# An antibody Fv against a DUF2283 protein

The target is a DUF2283 domain-containing protein from Pseudomonadota, and the sequence shown may be just one domain. Its modelled site spans several strands and adjoining loops, mixing acidic, polar and hydrophobic side chains.

Target sequence: MKITYDDQDDILHIEFSKEPIIKDVSHGWNVNIGFGTKGIVEITILEAKAGGYWPLENAKELLLLAA

Starting Fv: VH: EVQLVQSGAEVKKPGESLKISCKGSGDSKVKFNTGWVRQMPGKGLEWMGLIYEDDGATEYSPSFQGQVTISADKSITTAYLQWSSLKASDTAMYYCARSFGRSPLPLYSWGQGTLVTVSS VL: DIVMTQTPLSSPVTLGQPASISCRSSQSLLNSDGKILLSWLQQRPGQPPRLLIYEASNRHSGVPDRFSGSGAGTDFTLKISRVEAEDVGVYYCMQTVQFPLTFGGGTKVEIK

Predicted complex (target, then binder):
């Protein structure tokens, strides 16, 4: 799992695998979840700190998005 | 915040080619989609098309299919709108606007606009 | 193509009074996931458009709560509860349920 946070633009990116993404799901205007054949491949969150997703002490909220 | 910065105003003659740009800030890992919107002087907004920056796939409005080319260079987070042969009727303000993800999402971020003037 | 029709074309209002803008689509804007893919944009004089409302009723980040959206099916409304001087501009509805994306013709809000 690779986590990157862009402090300048407030973008959180979580990469779970390198599989090709075959489908994505959006939540609101600012959350996108990419799926491969085996599950979640990546999560991207715009305005992540402003929305309470960063820092990752709020991991249960990210798990809810992944469910 | 993601920022969109467009190339500067252009004054051209009919028949000339033109390529204008829209550069985003932020990490190139994000799957942005960049759309282009025309606003003719004193008129409303017209959606021209978009590009999915991750794989280069495009969607064009039927009114603009074959009239312009939308392209992108994801390595520098830049999208382009280009004409092979400008017409006087192409005189307008051109905005880029971003959405994110695969399905059409709201255009949440807009560039400052590029004024294109085409006159003899 | 989904045709978006806005009324009125111009809405002069007294400062501090409410404004209401109507948008009608030629077909339903409900997608297969049950989301209403209607957005409202504001374009202040000399500025690019900015997103106000997405999914018919959700305010975008940083949009004051005097802006509210409502509606379902084919009939949608943007309301400004108390118009301020900075609210002068043209407001557009936009659908994103299918390509091509289409806009309403715009409604100019101005102070009388």
């Amino acid at each position: 799992m690779k986590i990157t946070y862009d402090d300048q633009d407030d973008i959180l990116h979580i990469e779970f695998s390198k599989e090709p993404i075959i489908k994505d799901v959006s939540h609101g205007w600012n959350v996108n979840i990419g799926f491969g054949t085996k599950g979640i491949v990546e999560i991207t969150i715009l305005e992540a700190k402003a929305g309470g997703y960063w820092p990752l002490e709020n991991a249960k909220e990210l798990l809810l998005l992944a469910a | 915040e993601v920022q969109l910065v467009q190339s500067g105003a252009e004054v051209k003659k009919p028949g000339e080619s033109l390529k204008i740009s829209c550069k985003g800030s932020g990490d190139s890992k994000v799957k942005f989609n960049t759309g282009w919107v025309r606003q003719m002087p004193g008129k409303g907004l017209e959606w021209m098309g978009l590009i999915y920056e991750d794989d280069g796939a495009t969607e064009y409005s039927p009114s603009f299919q074959g009239q312009v080319t939308i392209s992108a260079d994801k390595s520098i987070t830049t999208a382009y709108l280009q004409w092979s042969s400008l017409k006087a009727s192409d005189t307008a303000m051109y905005y880029c606007a971003r959405s994110f993800g695969r399905s059409p999402l709201p255009l949440y971020s807009w560039g400052q606009g590029t004024l294109v003037t085409v006159s003899s | 193509d989904i045709v978006m029709t806005q009324t009125p074309l111009s809405s002069p209002v007294t400062l501090g009074q409410p404004a209401s803008i109507s948008c009608r689509s030629s077909q339903s804007l409900l997608n297969s996931d049950g989301k209403i893919l209607l957005s409202w944009l504001q374009q202040r004089p000399g500025q690019p458009p900015r997103l106000l409302i997405y999914e018919a009723s959700n305010r975008h980040s940083g949009v004051p709560d005097r802006f509210s959206g409502s509606g379902a099916g084919t009939d949608f409304t943007l309301k400004i509860s108390r118009v301020e001087a900075e609210d002068v501009g043209v407001y557009y509805c936009m659908q994103t349920v299918q390509f091509p994306l289409t806009f309403g013709g715009g409604t100019k809000v101005e102070i009388k």

All structures and effects described here come from computational prediction, and none has been confirmed by experiment. HC and LC mark the binder's heavy and light chains, each numbered sequentially rather than by an antibody scheme. Every variant makes one edit to the parent sequence, meaning the best design so far.

## CDR-H1 and the interface tyrosines

Problem: What follows from HC K31R, which exchanges one positive side chain for another in CDR-H1?

Solution: Predicted affinity increases, and the edit is carried forward. Lysine forms a salt bridge with target E42. Arginine keeps it, adds another to target D24, hydrogen-bonds to N32 and rests against I21. Its broad guanidinium group probably links partners that lysine cannot span. Elsewhere, HC S103 and LC K35 gain hydrogen bonds with target S26.

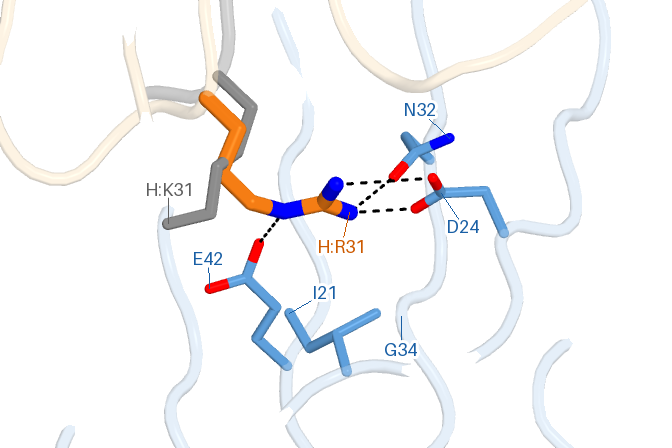
HC K31R, with the old side chain gray, the new one orange, and target I21, D24, N32 and E42 blue. Each close-up shows one of several predicted models, with close polar atoms joined by dashes; only those that persist from model to model count as bonds in the text.

Problem: How does the framework edit LC Y54F, which removes a hydroxyl, fare?

Solution: Predicted binding is unchanged, so the parent sequence stays. Both rings lie against target G28 and W29, suggesting that the hydroxyl adds little.

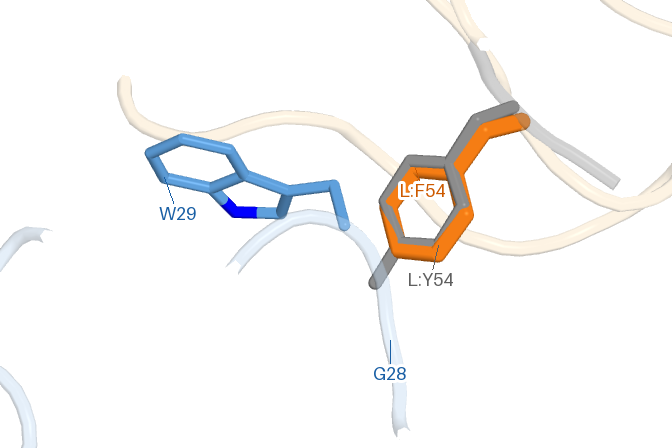
LC Y54F beside target G28 and W29.

Problem: What happens when HC Y108L replaces a CDR-H3 ring with a branched side chain?

Solution: The variant ranks about level and is not kept. Tyrosine contacts target W29 and L46, whereas leucine retains only W29. Reaching L46 from this position appears dispensable.

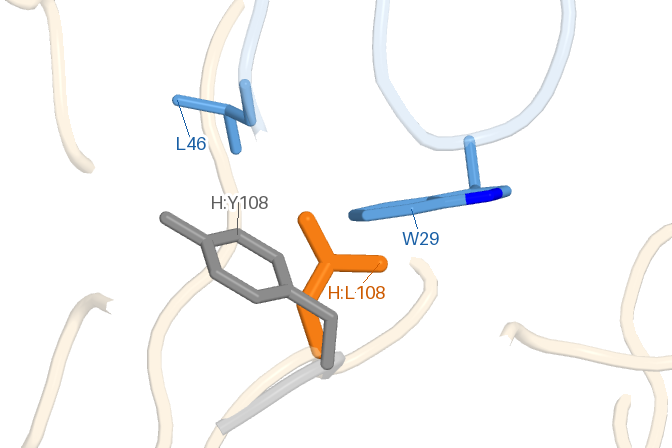
HC Y108L with target W29 and L46.

Problem: What does LC Y54S do by putting a small polar residue in the framework?

Solution: The predicted effect is neutral, and tyrosine stays. Its packing against target G28 and W29 dwindles to a glancing contact between serine and W29. Among other shifts, HC P104 settles against target S26 and HC V2 leaves target I11. The contacts do not clearly explain why losing the ring is tolerated.

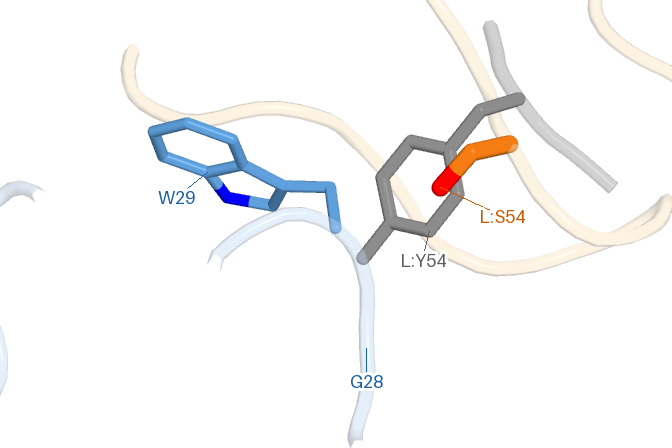
LC Y54S with target G28 and W29.

Problem: Where does HC K29S, which removes a positive charge from CDR-H1, rank?

Solution: It ranks alongside the parent sequence and is set aside. Lysine hydrogen-bonds to target T4 and leans on H13, but also sits near the positive K2. Serine only grazes target H13. Relief from repulsion may offset the lost contacts.

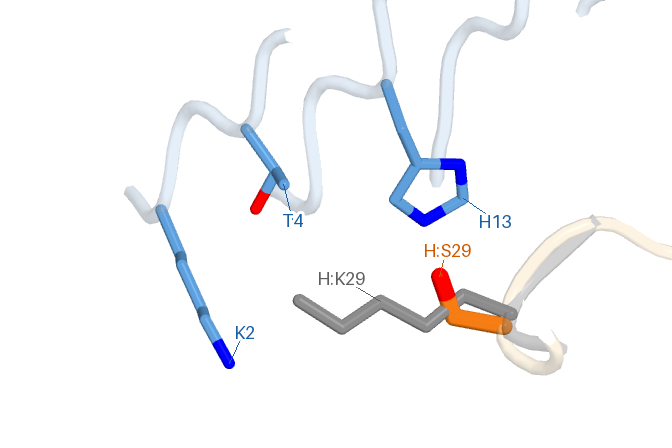
HC K29S near target K2, T4 and H13.

Problem: And what of HC D27N, which removes a negative charge from the same loop?

Solution: Predicted affinity holds steady, and aspartate remains. It only brushes target T4, D6 and I11, while asparagine hydrogen-bonds to D6 and packs against I11. An amide should suit an acidic neighbour, but HC G26 loses its backbone hydrogen bond to target D9, so the changes may cancel.

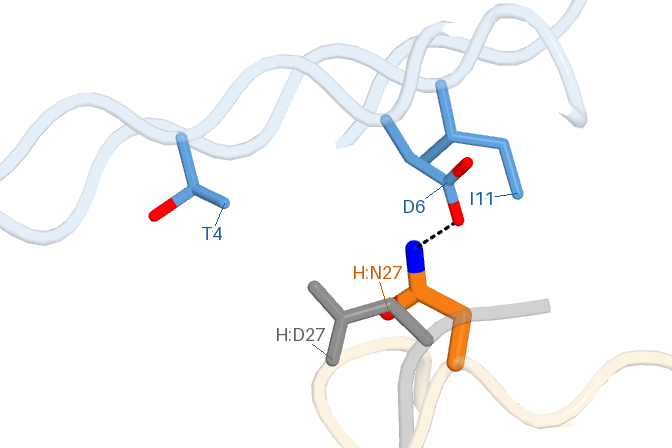
HC D27N with target T4, D6 and I11.

## CDR-H3 and CDR-L2

Problem: How does HC F100L, an aromatic-to-aliphatic edit in CDR-H3, compare with the parent sequence?

Solution: It ranks higher and becomes the new parent sequence. Phenylalanine touches target N30, V31, N32, T44 and L46. Leucine keeps only N32, T44 and L46, and HC R31 loses its hydrogen bond to target N32. These losses do not explain the gain, though a smaller, branched side chain may fit the strand surface with less strain.

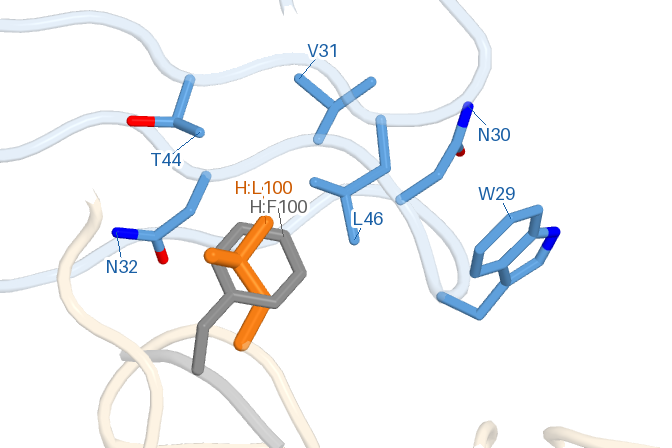
HC F100L among target N30, V31, N32, T44 and L46.

Problem: What comes of shortening an acidic side chain in CDR-L2 with LC E55D?

Solution: Predicted binding is unchanged, and glutamate is retained. It only skims target G28, and aspartate has no stable target contact, so little seems to depend on this position. New contacts from HC S103 to target D24 and from LC K35 to target S26 bring no evident advantage.

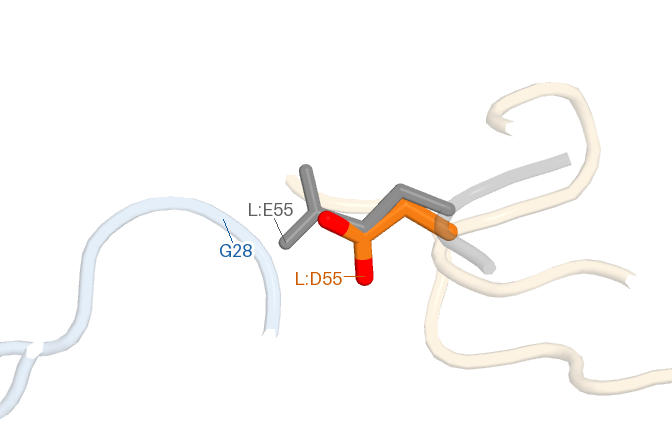
LC E55D with target G28.

Problem: What is the effect of HC P104N, which replaces a proline within CDR-H3?

Solution: Predicted binding is improved, and the edit joins the parent sequence. Proline scarcely reaches target S26, whereas asparagine sits against it. Next door, HC S103 gains packing and a backbone hydrogen bond with target D24, and HC R31 recovers its bond to target N32. Removing proline's backbone constraint plausibly lets the loop settle along the target strand.

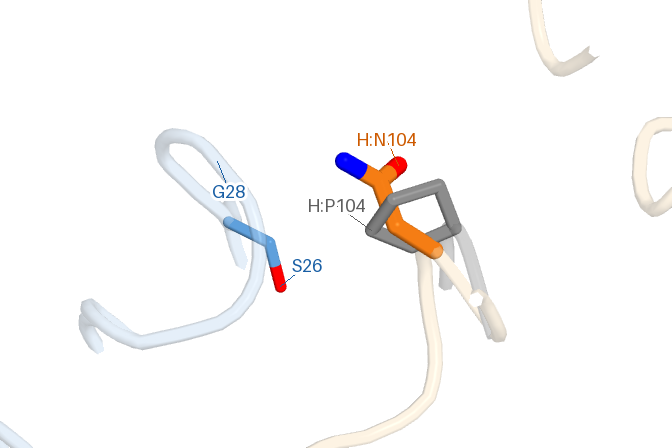
HC P104N near target S26 and G28.

Problem: How does HC P106G, which swaps another CDR-H3 proline for flexible glycine, turn out?

Solution: The ranking hardly moves, so this proline stays. Glycine gives up proline's packing against target W29, while LC S61 gains contact with that tryptophan, perhaps compensating.

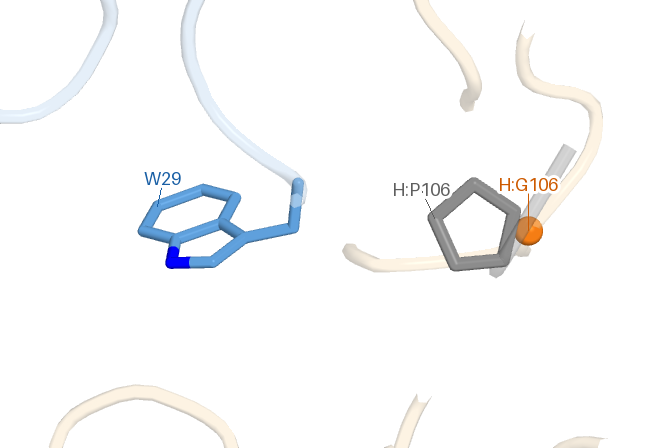
HC P106G with target W29.

## The flanks of CDR-H3, and CDR-L3

Problem: What happens when HC G101Y adds an aromatic side chain to CDR-H3?

Solution: Predicted affinity decreases sharply, and the edit is dropped. Like glycine, tyrosine makes only marginal contact with target D24 and N32. Meanwhile HC L100 loses its packing against target N32 and T44, and HC R31 loses its hydrogen bond to N32. The added bulk, or the loss of a backbone shape that glycine permits, probably displaces these neighbours.

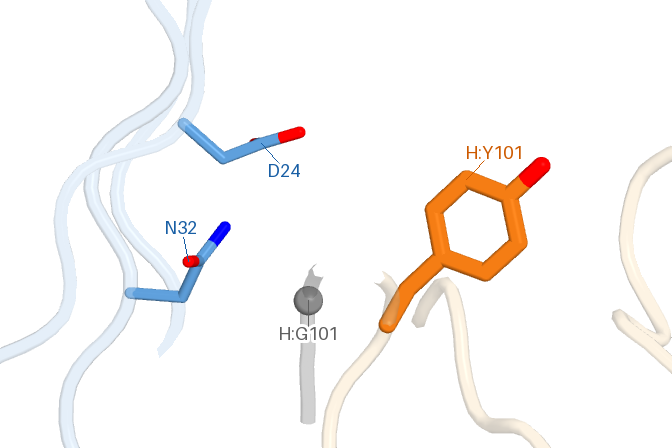
HC G101Y near target D24 and N32.

Problem: Where does HC Y108F, which takes a hydroxyl off the end of CDR-H3, rank?

Solution: It roughly ties with the parent sequence, which stands. Either ring covers target W29 and L46, so the hydroxyl looks unnecessary. HC E1 gains backbone hydrogen bonds with target Q8 and D9, without apparent benefit.

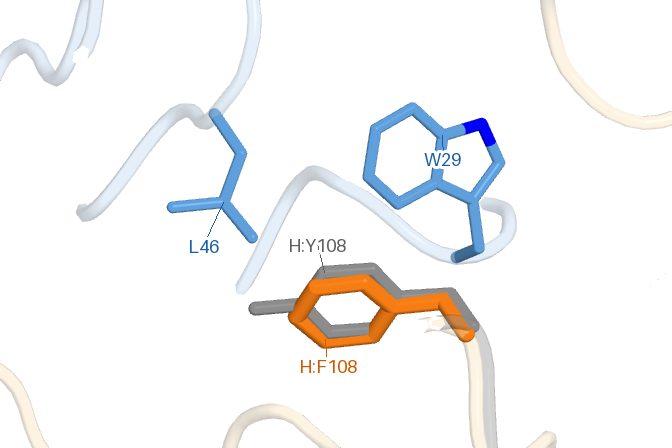
HC Y108F beside target W29 and L46.

Problem: What does HC L100W do by placing an indole in CDR-H3?

Solution: The predicted effect is strongly negative, and leucine stays. Tryptophan keeps leucine's contacts with target N32, T44 and L46, adds N30 and V31, and hydrogen-bonds to the W29 backbone. However, HC F32 loses contact with target L46. Since leucine outranks both phenylalanine and tryptophan, crowding by large rings is a reasonable inference. Touching more of the target need not mean fitting it better.

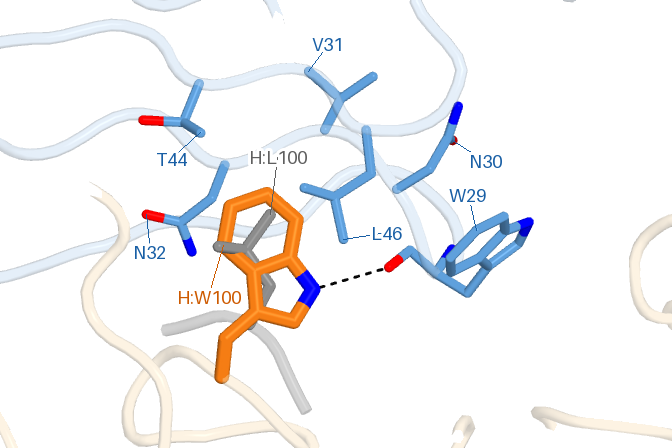
HC L100W among target W29, N30, V31, N32, T44 and L46.

Problem: How does HC Y108H, with its smaller, more polar ring in CDR-H3, fare?

Solution: Predicted binding is unchanged, and the edit is not adopted. Histidine meets target W29 and L46 as tyrosine does. Leucine, phenylalanine and histidine all preserve the W29 contact, which may be enough here.

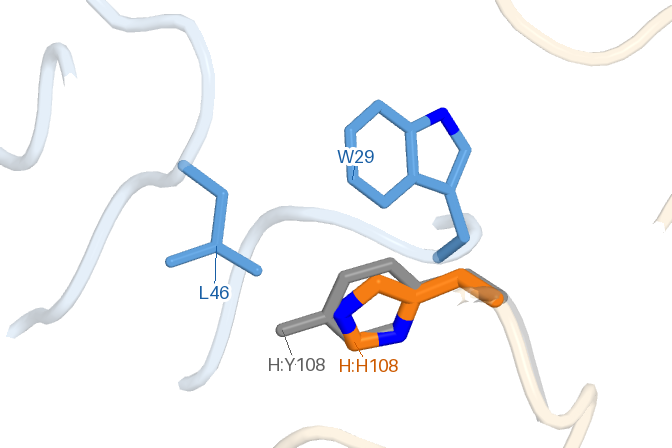
HC Y108H with target W29 and L46.

Problem: What results from LC V97I, a slight enlargement in CDR-L3?

Solution: The predicted effect is neutral, leaving valine in place. Neither side chain makes lasting contact with the target, which probably explains the indifference.

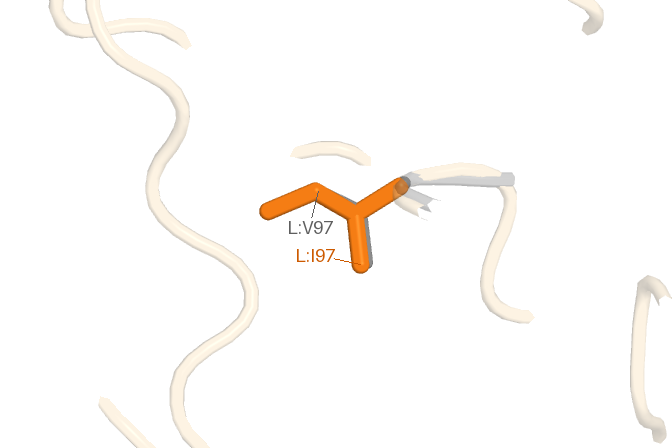
Close-up of LC V97I.

## The whole interface

The best design overall carries HC K31R, HC F100L and HC P104N. It ranks far higher than the starting Fv, and its interface is predicted with moderate confidence.

Final Fv: VH: EVQLVQSGAEVKKPGESLKISCKGSGDSKVRFNTGWVRQMPGKGLEWMGLIYEDDGATEYSPSFQGQVTISADKSITTAYLQWSSLKASDTAMYYCARSLGRSNLPLYSWGQGTLVTVSS VL: DIVMTQTPLSSPVTLGQPASISCRSSQSLLNSDGKILLSWLQQRPGQPPRLLIYEASNRHSGVPDRFSGSGAGTDFTLKISRVEAEDVGVYYCMQTVQFPLTFGGGTKVEIK

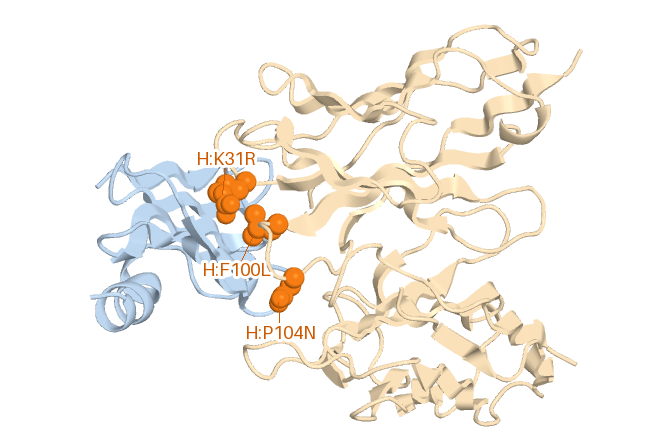
The final complex, with the target pale blue, the binder pale orange, and the side chains from HC K31R, F100L and P104N as orange spheres.

The predictions favor an interface led by CDR-H1 and CDR-H3. At HC 31 they prefer arginine, which in the final model forms a salt bridge with target D24, hydrogen-bonds to N32 and lies against I21 and E42. At HC 100 they prefer a medium aliphatic side chain, leucine, over target N32, T44 and L46. At HC 104 they prefer asparagine to proline, with the adjoining HC R102 and S103 hydrogen-bonding to the strand that bears target D24 and S26.

Around this core, HC S25 and G26 bond to target D9 and LC S61 to target E47, while HC P106, HC Y108, LC Y54 and LC H60 surround target W29. The single edits tried around that tryptophan are tolerated without predicted gain, as is removing the charge at HC 27 or 29. What the predictions disfavor is aromatic bulk at HC 100 and 101, where leucine followed by glycine is the best-ranked pairing tried.